The only cysteine in the target, a bacterial DUF2442 domain-containing protein, lies on a strand within the binding site, beside a threonine and near a phenylalanine and several acidic side chains. The binder is an 86-residue minibinder that meets this surface with four strands and adjoining loops. All structures and changes in binding described here are computed, and none has been measured.

Target sequence: MIRRIQKFEALPELQLFVRFDDGKAVVYDVLDDVRDIPSYAPLETVPGLFAQVQLDQSRTCVFWNEDIDLPSDVIYDFGREVSDSTTSIES

Starting binder sequence: MMIVENPEEVIERLRKIFESGEVVNAVYLFEKGKYDVVVQLYRNKGGERVLNVYVFDGDEPVLAEKAVVKNIEEAERAIREVLSQL

In silico complex, binder last:
């Protein structure tokens, strides 16, 4: 199953809201990545950089530059699922 | 995210990541014929490296393959196996 991003939004405190084509919505905390991935350090240290996040044309990652990208599958698998008013209920 | 010319460039960049032991996410995009190919490298919850390959024909996803890879040889094989289906 392909994990394709429908929409996303940069939130305060290095968080992302992401909704996928299948309707799953998550809040992903990038701070853990900043601690673990040296190339991510500018997201915390460079004012305004985090807010410049972009979605790639295939909608399979978000990125800030060539050195800092976050695969859609990582967001899907590690994000904290949240309710979205457009999400169908599944038991 | 990096747009590259061909799969050999992806493999060369992945080799450097594996050789350095660098903790990194990587996403590469290249074209093969009419297809767009996306290669993701990341670590799963267990700390294992995962290579994930998506293939698109225009906006339509046509293949998705994911593998745990321990070294560059396994990563290269995973990419080439997907490309052989195109």

## Step 1: Positions 1, 27 and 54

Predicted affinity is lower with the binder substitutions Met1Gln/Val27Arg/Tyr54Asn. Arg27, on the first strand, gains a salt bridge to target Asp56, but the N-terminal glutamine loses methionine's contacts with target Asp56, Cys61 and Asn65. On the third strand, Asn54 no longer reaches target Thr60 or Asp73. These losses may outweigh the new polar contacts, and the starting design is kept.

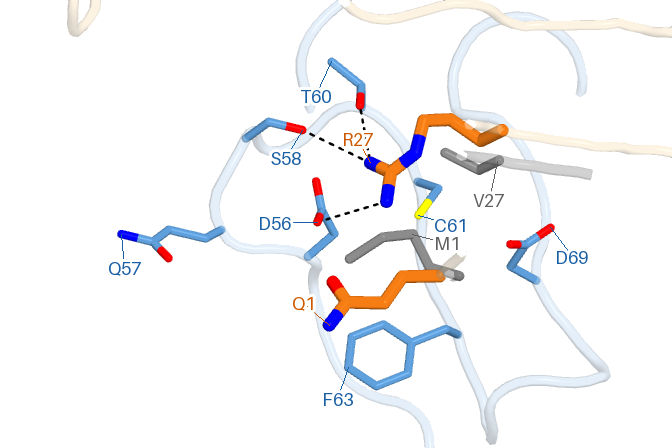
Met1Gln and Val27Arg, with old side chains in gray and new ones in orange, near target Asp56, Cys61 and Phe63 in blue. The close-ups each come from a single predicted structure, whose polar contacts are dashed; the text follows the consensus of the predictions, so the two can differ.

## Step 2: Positions 40, 43 and 66

Gln40Tyr/Arg43Met/Lys66Tyr is strongly disfavored by the calculation. In the starting binder, Gln40 on the second strand hydrogen-bonds to target Thr60 and Ser72, Lys66 on the fourth pairs with target Asp73, and Arg43 is peripheral. The variant cannot be placed reliably on the target, so there are no new contacts to interpret.

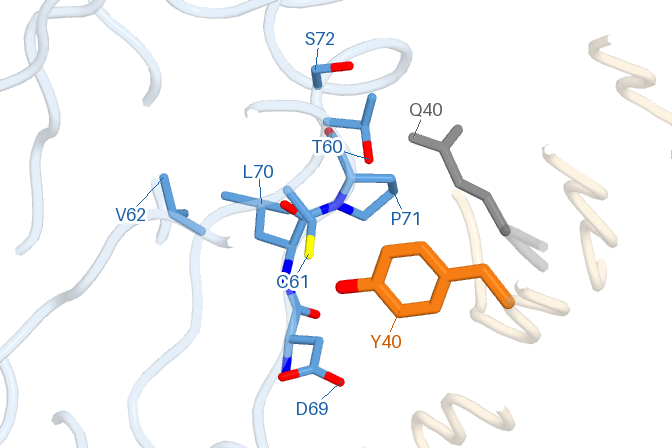
Gln40Tyr with target Thr60, Pro71 and Ser72.

## Step 3: Position 38

Val38Asp is expected to enhance affinity and gives the best design so far. Valine at this second-strand position only grazes target Ser58 and Thr60, whereas aspartate hydrogen-bonds to both. Nearby, binder Gln40 adds a further bond to target Thr60. A carboxylate is a good partner for hydroxyl groups, which probably offsets its closeness to the like-charged target Asp56.

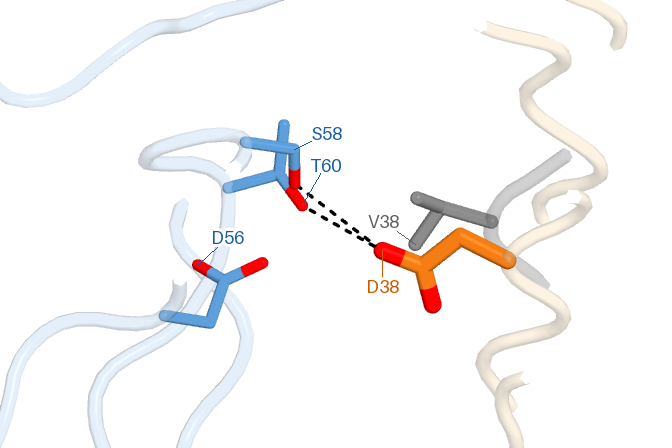
Val38Asp beside target Asp56, Ser58 and Thr60.

## Step 4: Positions 23, 54 and 56

Val23Leu/Tyr54His/Phe56Asp is predicted to be very damaging. Binder residue 23 stays marginal, while His54 keeps tyrosine's packing but loses its hydrogen bond to target Asp73. Removing the binder's Phe56 ring gives up third-strand packing against target Arg4, Ser58 and Thr60, and binder Asp59 loses its backbone bond to that arginine. The two aromatic replacements are the likelier causes.

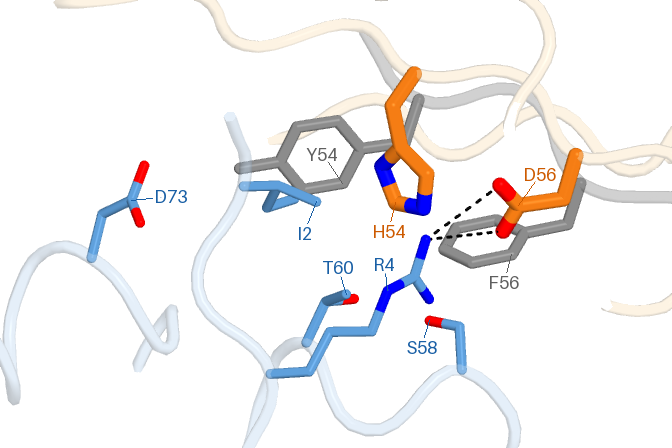
Tyr54His and Phe56Asp with target Ile2, Arg4, Ser58, Thr60 and Asp73.

## Step 5: Positions 42, 45 and 59

Tyr42Leu/Lys45Phe/Asp59Ile leaves predicted affinity about unchanged and is not adopted. Binder Leu42 still rests on target Pro71 and Val74 but leaves Asp73, and binder Phe45 keeps the contact with target Phe78. Ile59 retains the backbone bond to target Arg4 without the salt bridge. New salt bridges from binder Arg43 to target Asp33 and Asp36 may compensate.

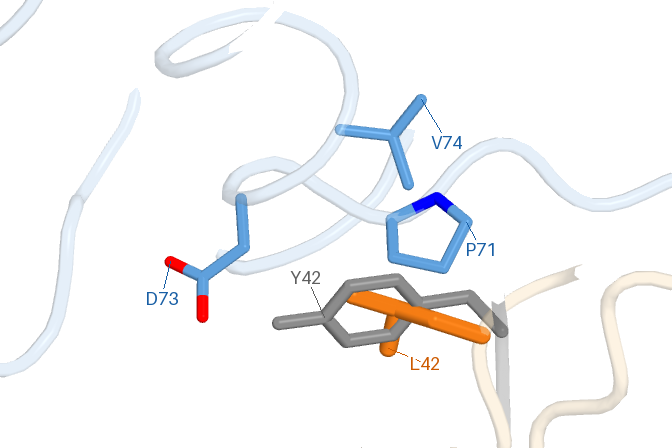
Tyr42Leu against target Pro71, Asp73 and Val74.

## Step 6: Positions 1, 38 and 56

Met1Gly/Asp38Val/Phe56Glu is expected to hurt binding. Glycine has no side chain to lay against target Phe63, and valine forfeits the hydrogen bonds to target Ser58 and Thr60, undoing the substitution favored in step 3. A new salt bridge from binder Glu56 to target Arg4 appears insufficient to make up for this.

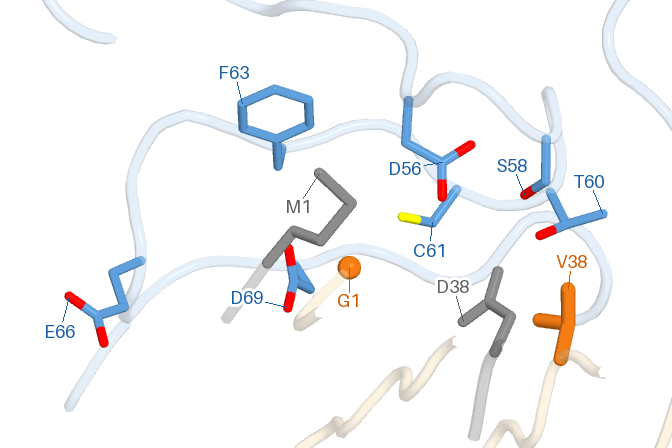
Met1Gly and Asp38Val near target Ser58, Thr60 and Phe63.

## Step 7: Positions 40, 56 and 59

With Gln40Arg/Phe56Tyr/Asp59Gln, predicted affinity is much lower. Binder Arg40 gains a salt bridge to target Asp73, but Tyr56 and Gln59 largely lose hold of target Arg4. Hydrogen bonds from binder Met1, Asn25 and Asp38 also disappear, suggesting a disturbance across the interface that one extra ion pair cannot repay.

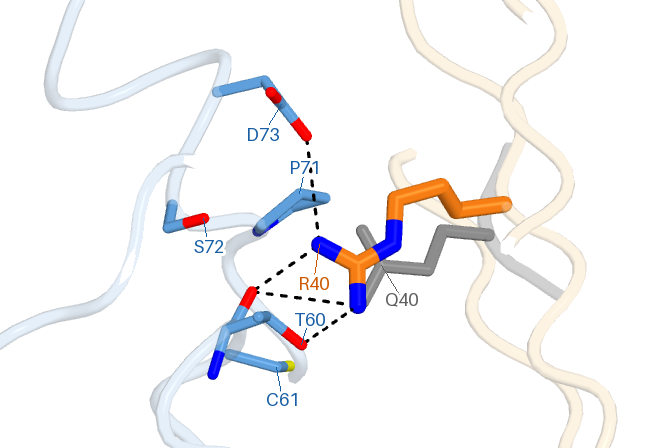
Gln40Arg with target Thr60, Pro71 and Asp73.

## Step 8: Position 40

Gln40Lys alone is expected to reduce affinity. Glutamine bonds to both the backbone and side chain of target Thr60, while lysine keeps only the side-chain bond, although it adds packing. As with arginine, binder Asp38 loses its own bond to that threonine. A neutral amide, able to both donate and accept hydrogen bonds, seems to fit this network better than a long cation.

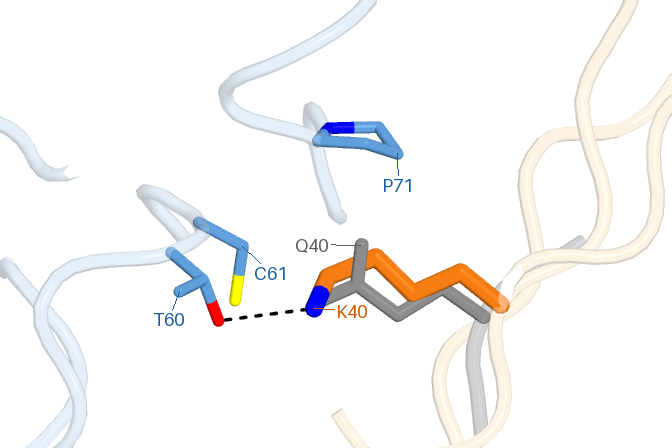
Gln40Lys beside target Thr60, Cys61 and Pro71.

## Step 9: Positions 1, 42 and 45

Met1Pro/Tyr42Phe/Lys45Leu is predicted to be advantageous, and all three join Asp38 in the best design so far. Binder Pro1 sits against target Cys61 and Phe63, without methionine's backbone hydrogen bonds. Phe42 preserves the ring's packing on target Pro71, Asp73 and Val74, and the loop residue Leu45 lies against target Asp77 and Phe78. Each gives up hydrogen bonding while keeping nonpolar contact, which may lessen the cost of shedding water. Their individual contributions are not separated.

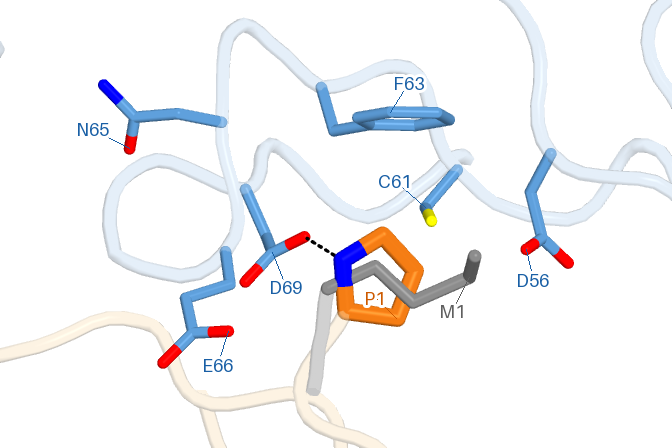
Met1Pro near target Cys61, Phe63, Asn65 and Asp69.

## Step 10: Positions 25, 38 and 43

The calculation disfavors Asn25Lys/Asp38Gln/Arg43Glu. In a binder loop, Lys25 trades a hydrogen bond to target Tyr40 for broader packing and a salt bridge to target Asp33. Binder Gln38 still bonds to target Ser58 and Thr60, and Glu43 remains peripheral. The contacts do not readily explain the result.

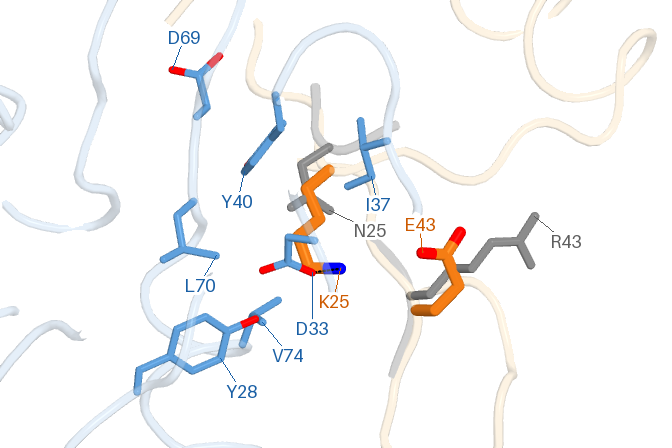
Asn25Lys and Arg43Glu with target Asp33, Ile37, Tyr40 and Val74.

## Step 11: Positions 24, 42 and 59

Val24Asn/Phe42Asn/Asp59Glu lowers predicted affinity. Binder residue 24 makes little contact in either form. Asn42 puts a small polar group against the nonpolar target Pro71 and Val74 and no longer reaches Asp73, while binder Glu59 loses the salt bridge to target Arg4 despite keeping its charge. The poorer match at position 42 is a plausible contributor.

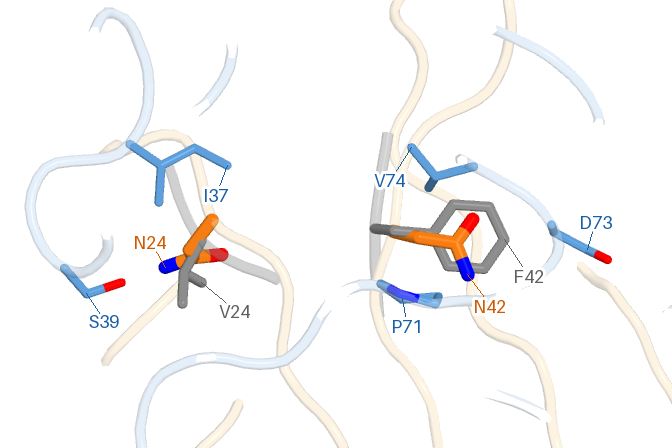
Phe42Asn and Val24Asn near target Ile37, Pro71, Asp73 and Val74.

## Step 12: Positions 1, 42 and 54

Pro1Val/Phe42Tyr/Tyr54Trp is predicted to be damaging. Valine keeps contact with target Phe63 and gains a backbone bond to target Asp69, but leaves Cys61. Both enlarged aromatics keep their partners without adding any, while binder Leu45 and Pro61 lose packing on target Asp77 and Ile2, respectively. The added bulk may loosen the surrounding fit.

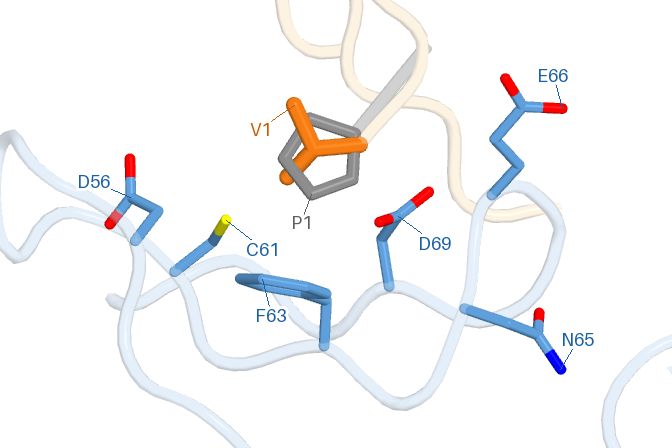
Pro1Val with target Cys61, Phe63 and Asp69.

## Step 13: Positions 27, 42 and 45

Val27Thr/Phe42Leu/Leu45Lys is expected to reduce affinity. Binder Thr27 gains hydrogen bonds to target Asp69, but Leu42 and Lys45 lose packing on target Asp73 and Asp77. Thinner coverage of that helix may be responsible, although leucine at 42 belongs to a tolerated combination in step 5.

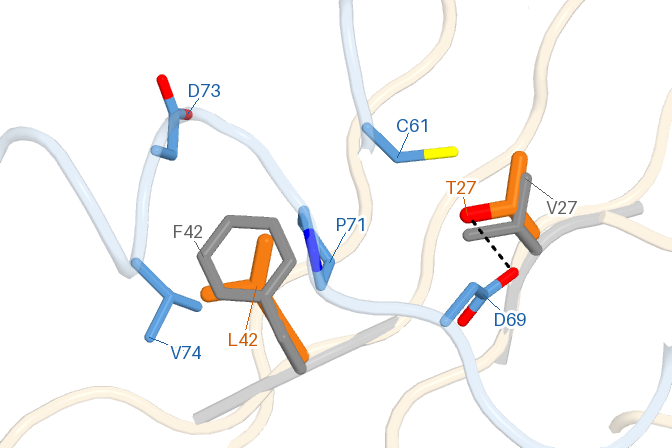
Phe42Leu and Val27Thr beside target Cys61, Asp69, Pro71 and Asp73.

## Step 14: Position 2

Met2Phe is predicted to be tolerated, with no clear gain, so methionine stays. The ring settles against target Glu66, which methionine only brushes. Nonpolar contact with a charged loop residue probably offers little.

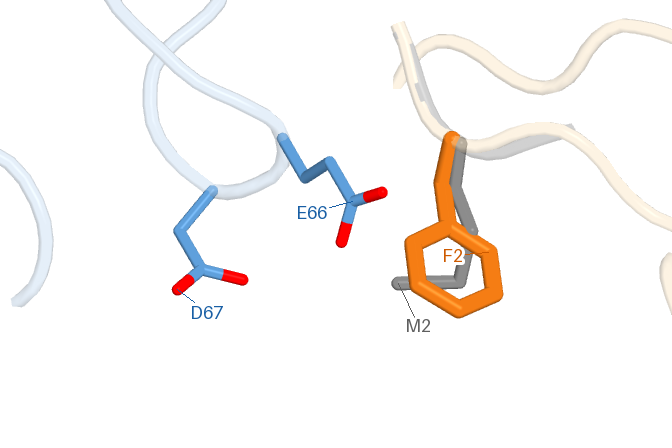
Met2Phe near target Glu66 and Asp67.

## Step 15: Positions 29, 38 and 66

Predicted affinity stays about level with Leu29Arg/Asp38Asn/Lys66His, which is not carried forward. Binder Arg29 forms a salt bridge with target Asp56, and Asn38 replaces a like-charge approach to that residue with a hydrogen bond. In exchange, position 38 loses its bonds to target Ser58 and Thr60, and position 66 its salt bridge to target Asp73. Gains and losses may cancel.

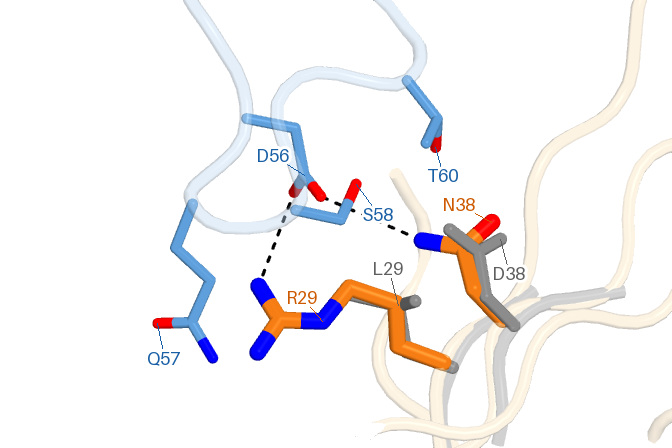
Asp38Asn and Leu29Arg with target Asp56, Gln57, Ser58 and Thr60.

## Step 16: Positions 2, 56 and 66

Met2Tyr/Phe56Tyr/Lys66Leu is expected to hurt binding considerably. Binder Tyr2 touches target Glu66, and Tyr56 meets target Ser58 just as phenylalanine does. Two salt bridges vanish, from binder position 66 to target Asp73 and from binder Asp59 to target Arg4. Their joint loss may matter, but each is absent from an earlier tolerated variant, so the explanation is uncertain.

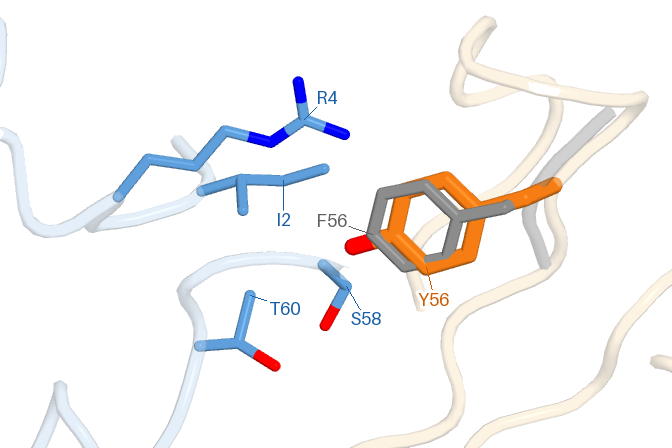
Phe56Tyr near target Ile2, Arg4, Ser58 and Thr60.

## Step 17: Positions 38, 42 and 45

Asp38Leu/Phe42Tyr/Leu45Lys is disfavored by the calculation. The leucine side chain cannot hydrogen-bond to target Ser58 or Thr60, and binder Gln40 also loses a bond to that threonine. Tyr42 and Lys45 still contact the target helix but reverse two substitutions from step 9. The weakened polar network is a likely cause, consistent with step 3.

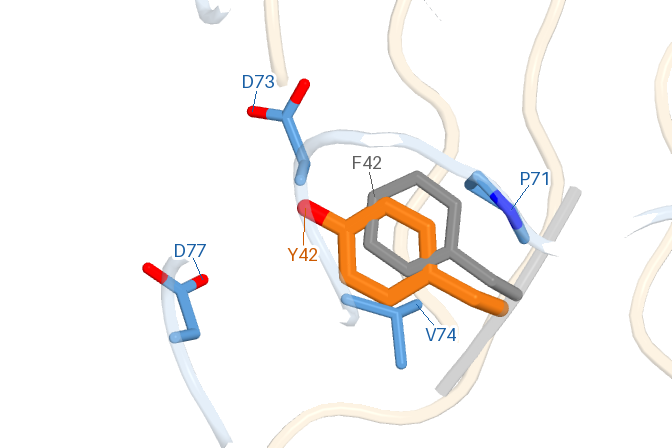
Phe42Tyr against target Pro71, Asp73, Val74 and Asp77.

## The final design

The best design overall is that of step 9, carrying Met1Pro/Val38Asp/Tyr42Phe/Lys45Leu. Its predicted affinity is much higher than that of the starting binder, and its interface is modelled with confidence.

Final binder sequence: PMIVENPEEVIERLRKIFESGEVVNAVYLFEKGKYDVDVQLFRNLGGERVLNVYVFDGDEPVLAEKAVVKNIEEAERAIREVLSQL

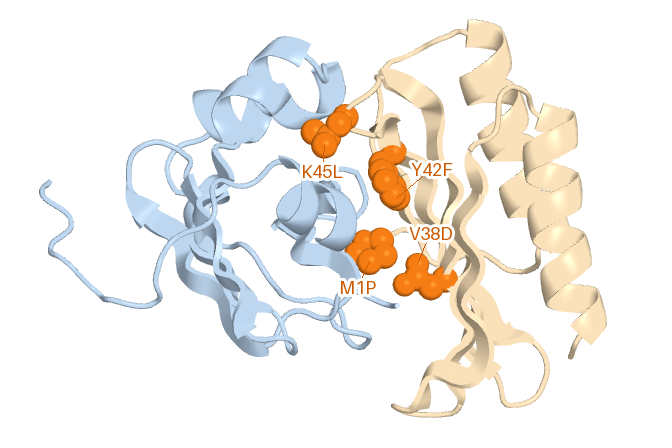
The final complex, with the target in pale blue, the binder in pale orange and side chains that differ from the start as orange spheres.

## What the target wants from a binder

The predictions favor a polar center flanked by nonpolar packing. The firmest evidence, from single substitutions, concerns the binder residues facing target Ser58 and Thr60: aspartate is preferred to valine at 38, and glutamine to lysine at 40. On the flanks, the calculation favors, as a group, binder Pro1 against target Cys61 and Phe63, Phe42 against target Pro71 and Val74, and Leu45 against target Phe78.

Binder Tyr54 and Phe56 appear worth keeping, since every variant replacing either is disfavored, though always alongside other substitutions. Binder Asp59 and Lys66 supply charge partners for target Arg4 and Asp73, and the loss of either pairing is predicted to be tolerated only in variants that gain salt bridges elsewhere. The predictions argue against aliphatic residues at binder position 38, cationic or aromatic residues at 40, and a small polar residue at 42.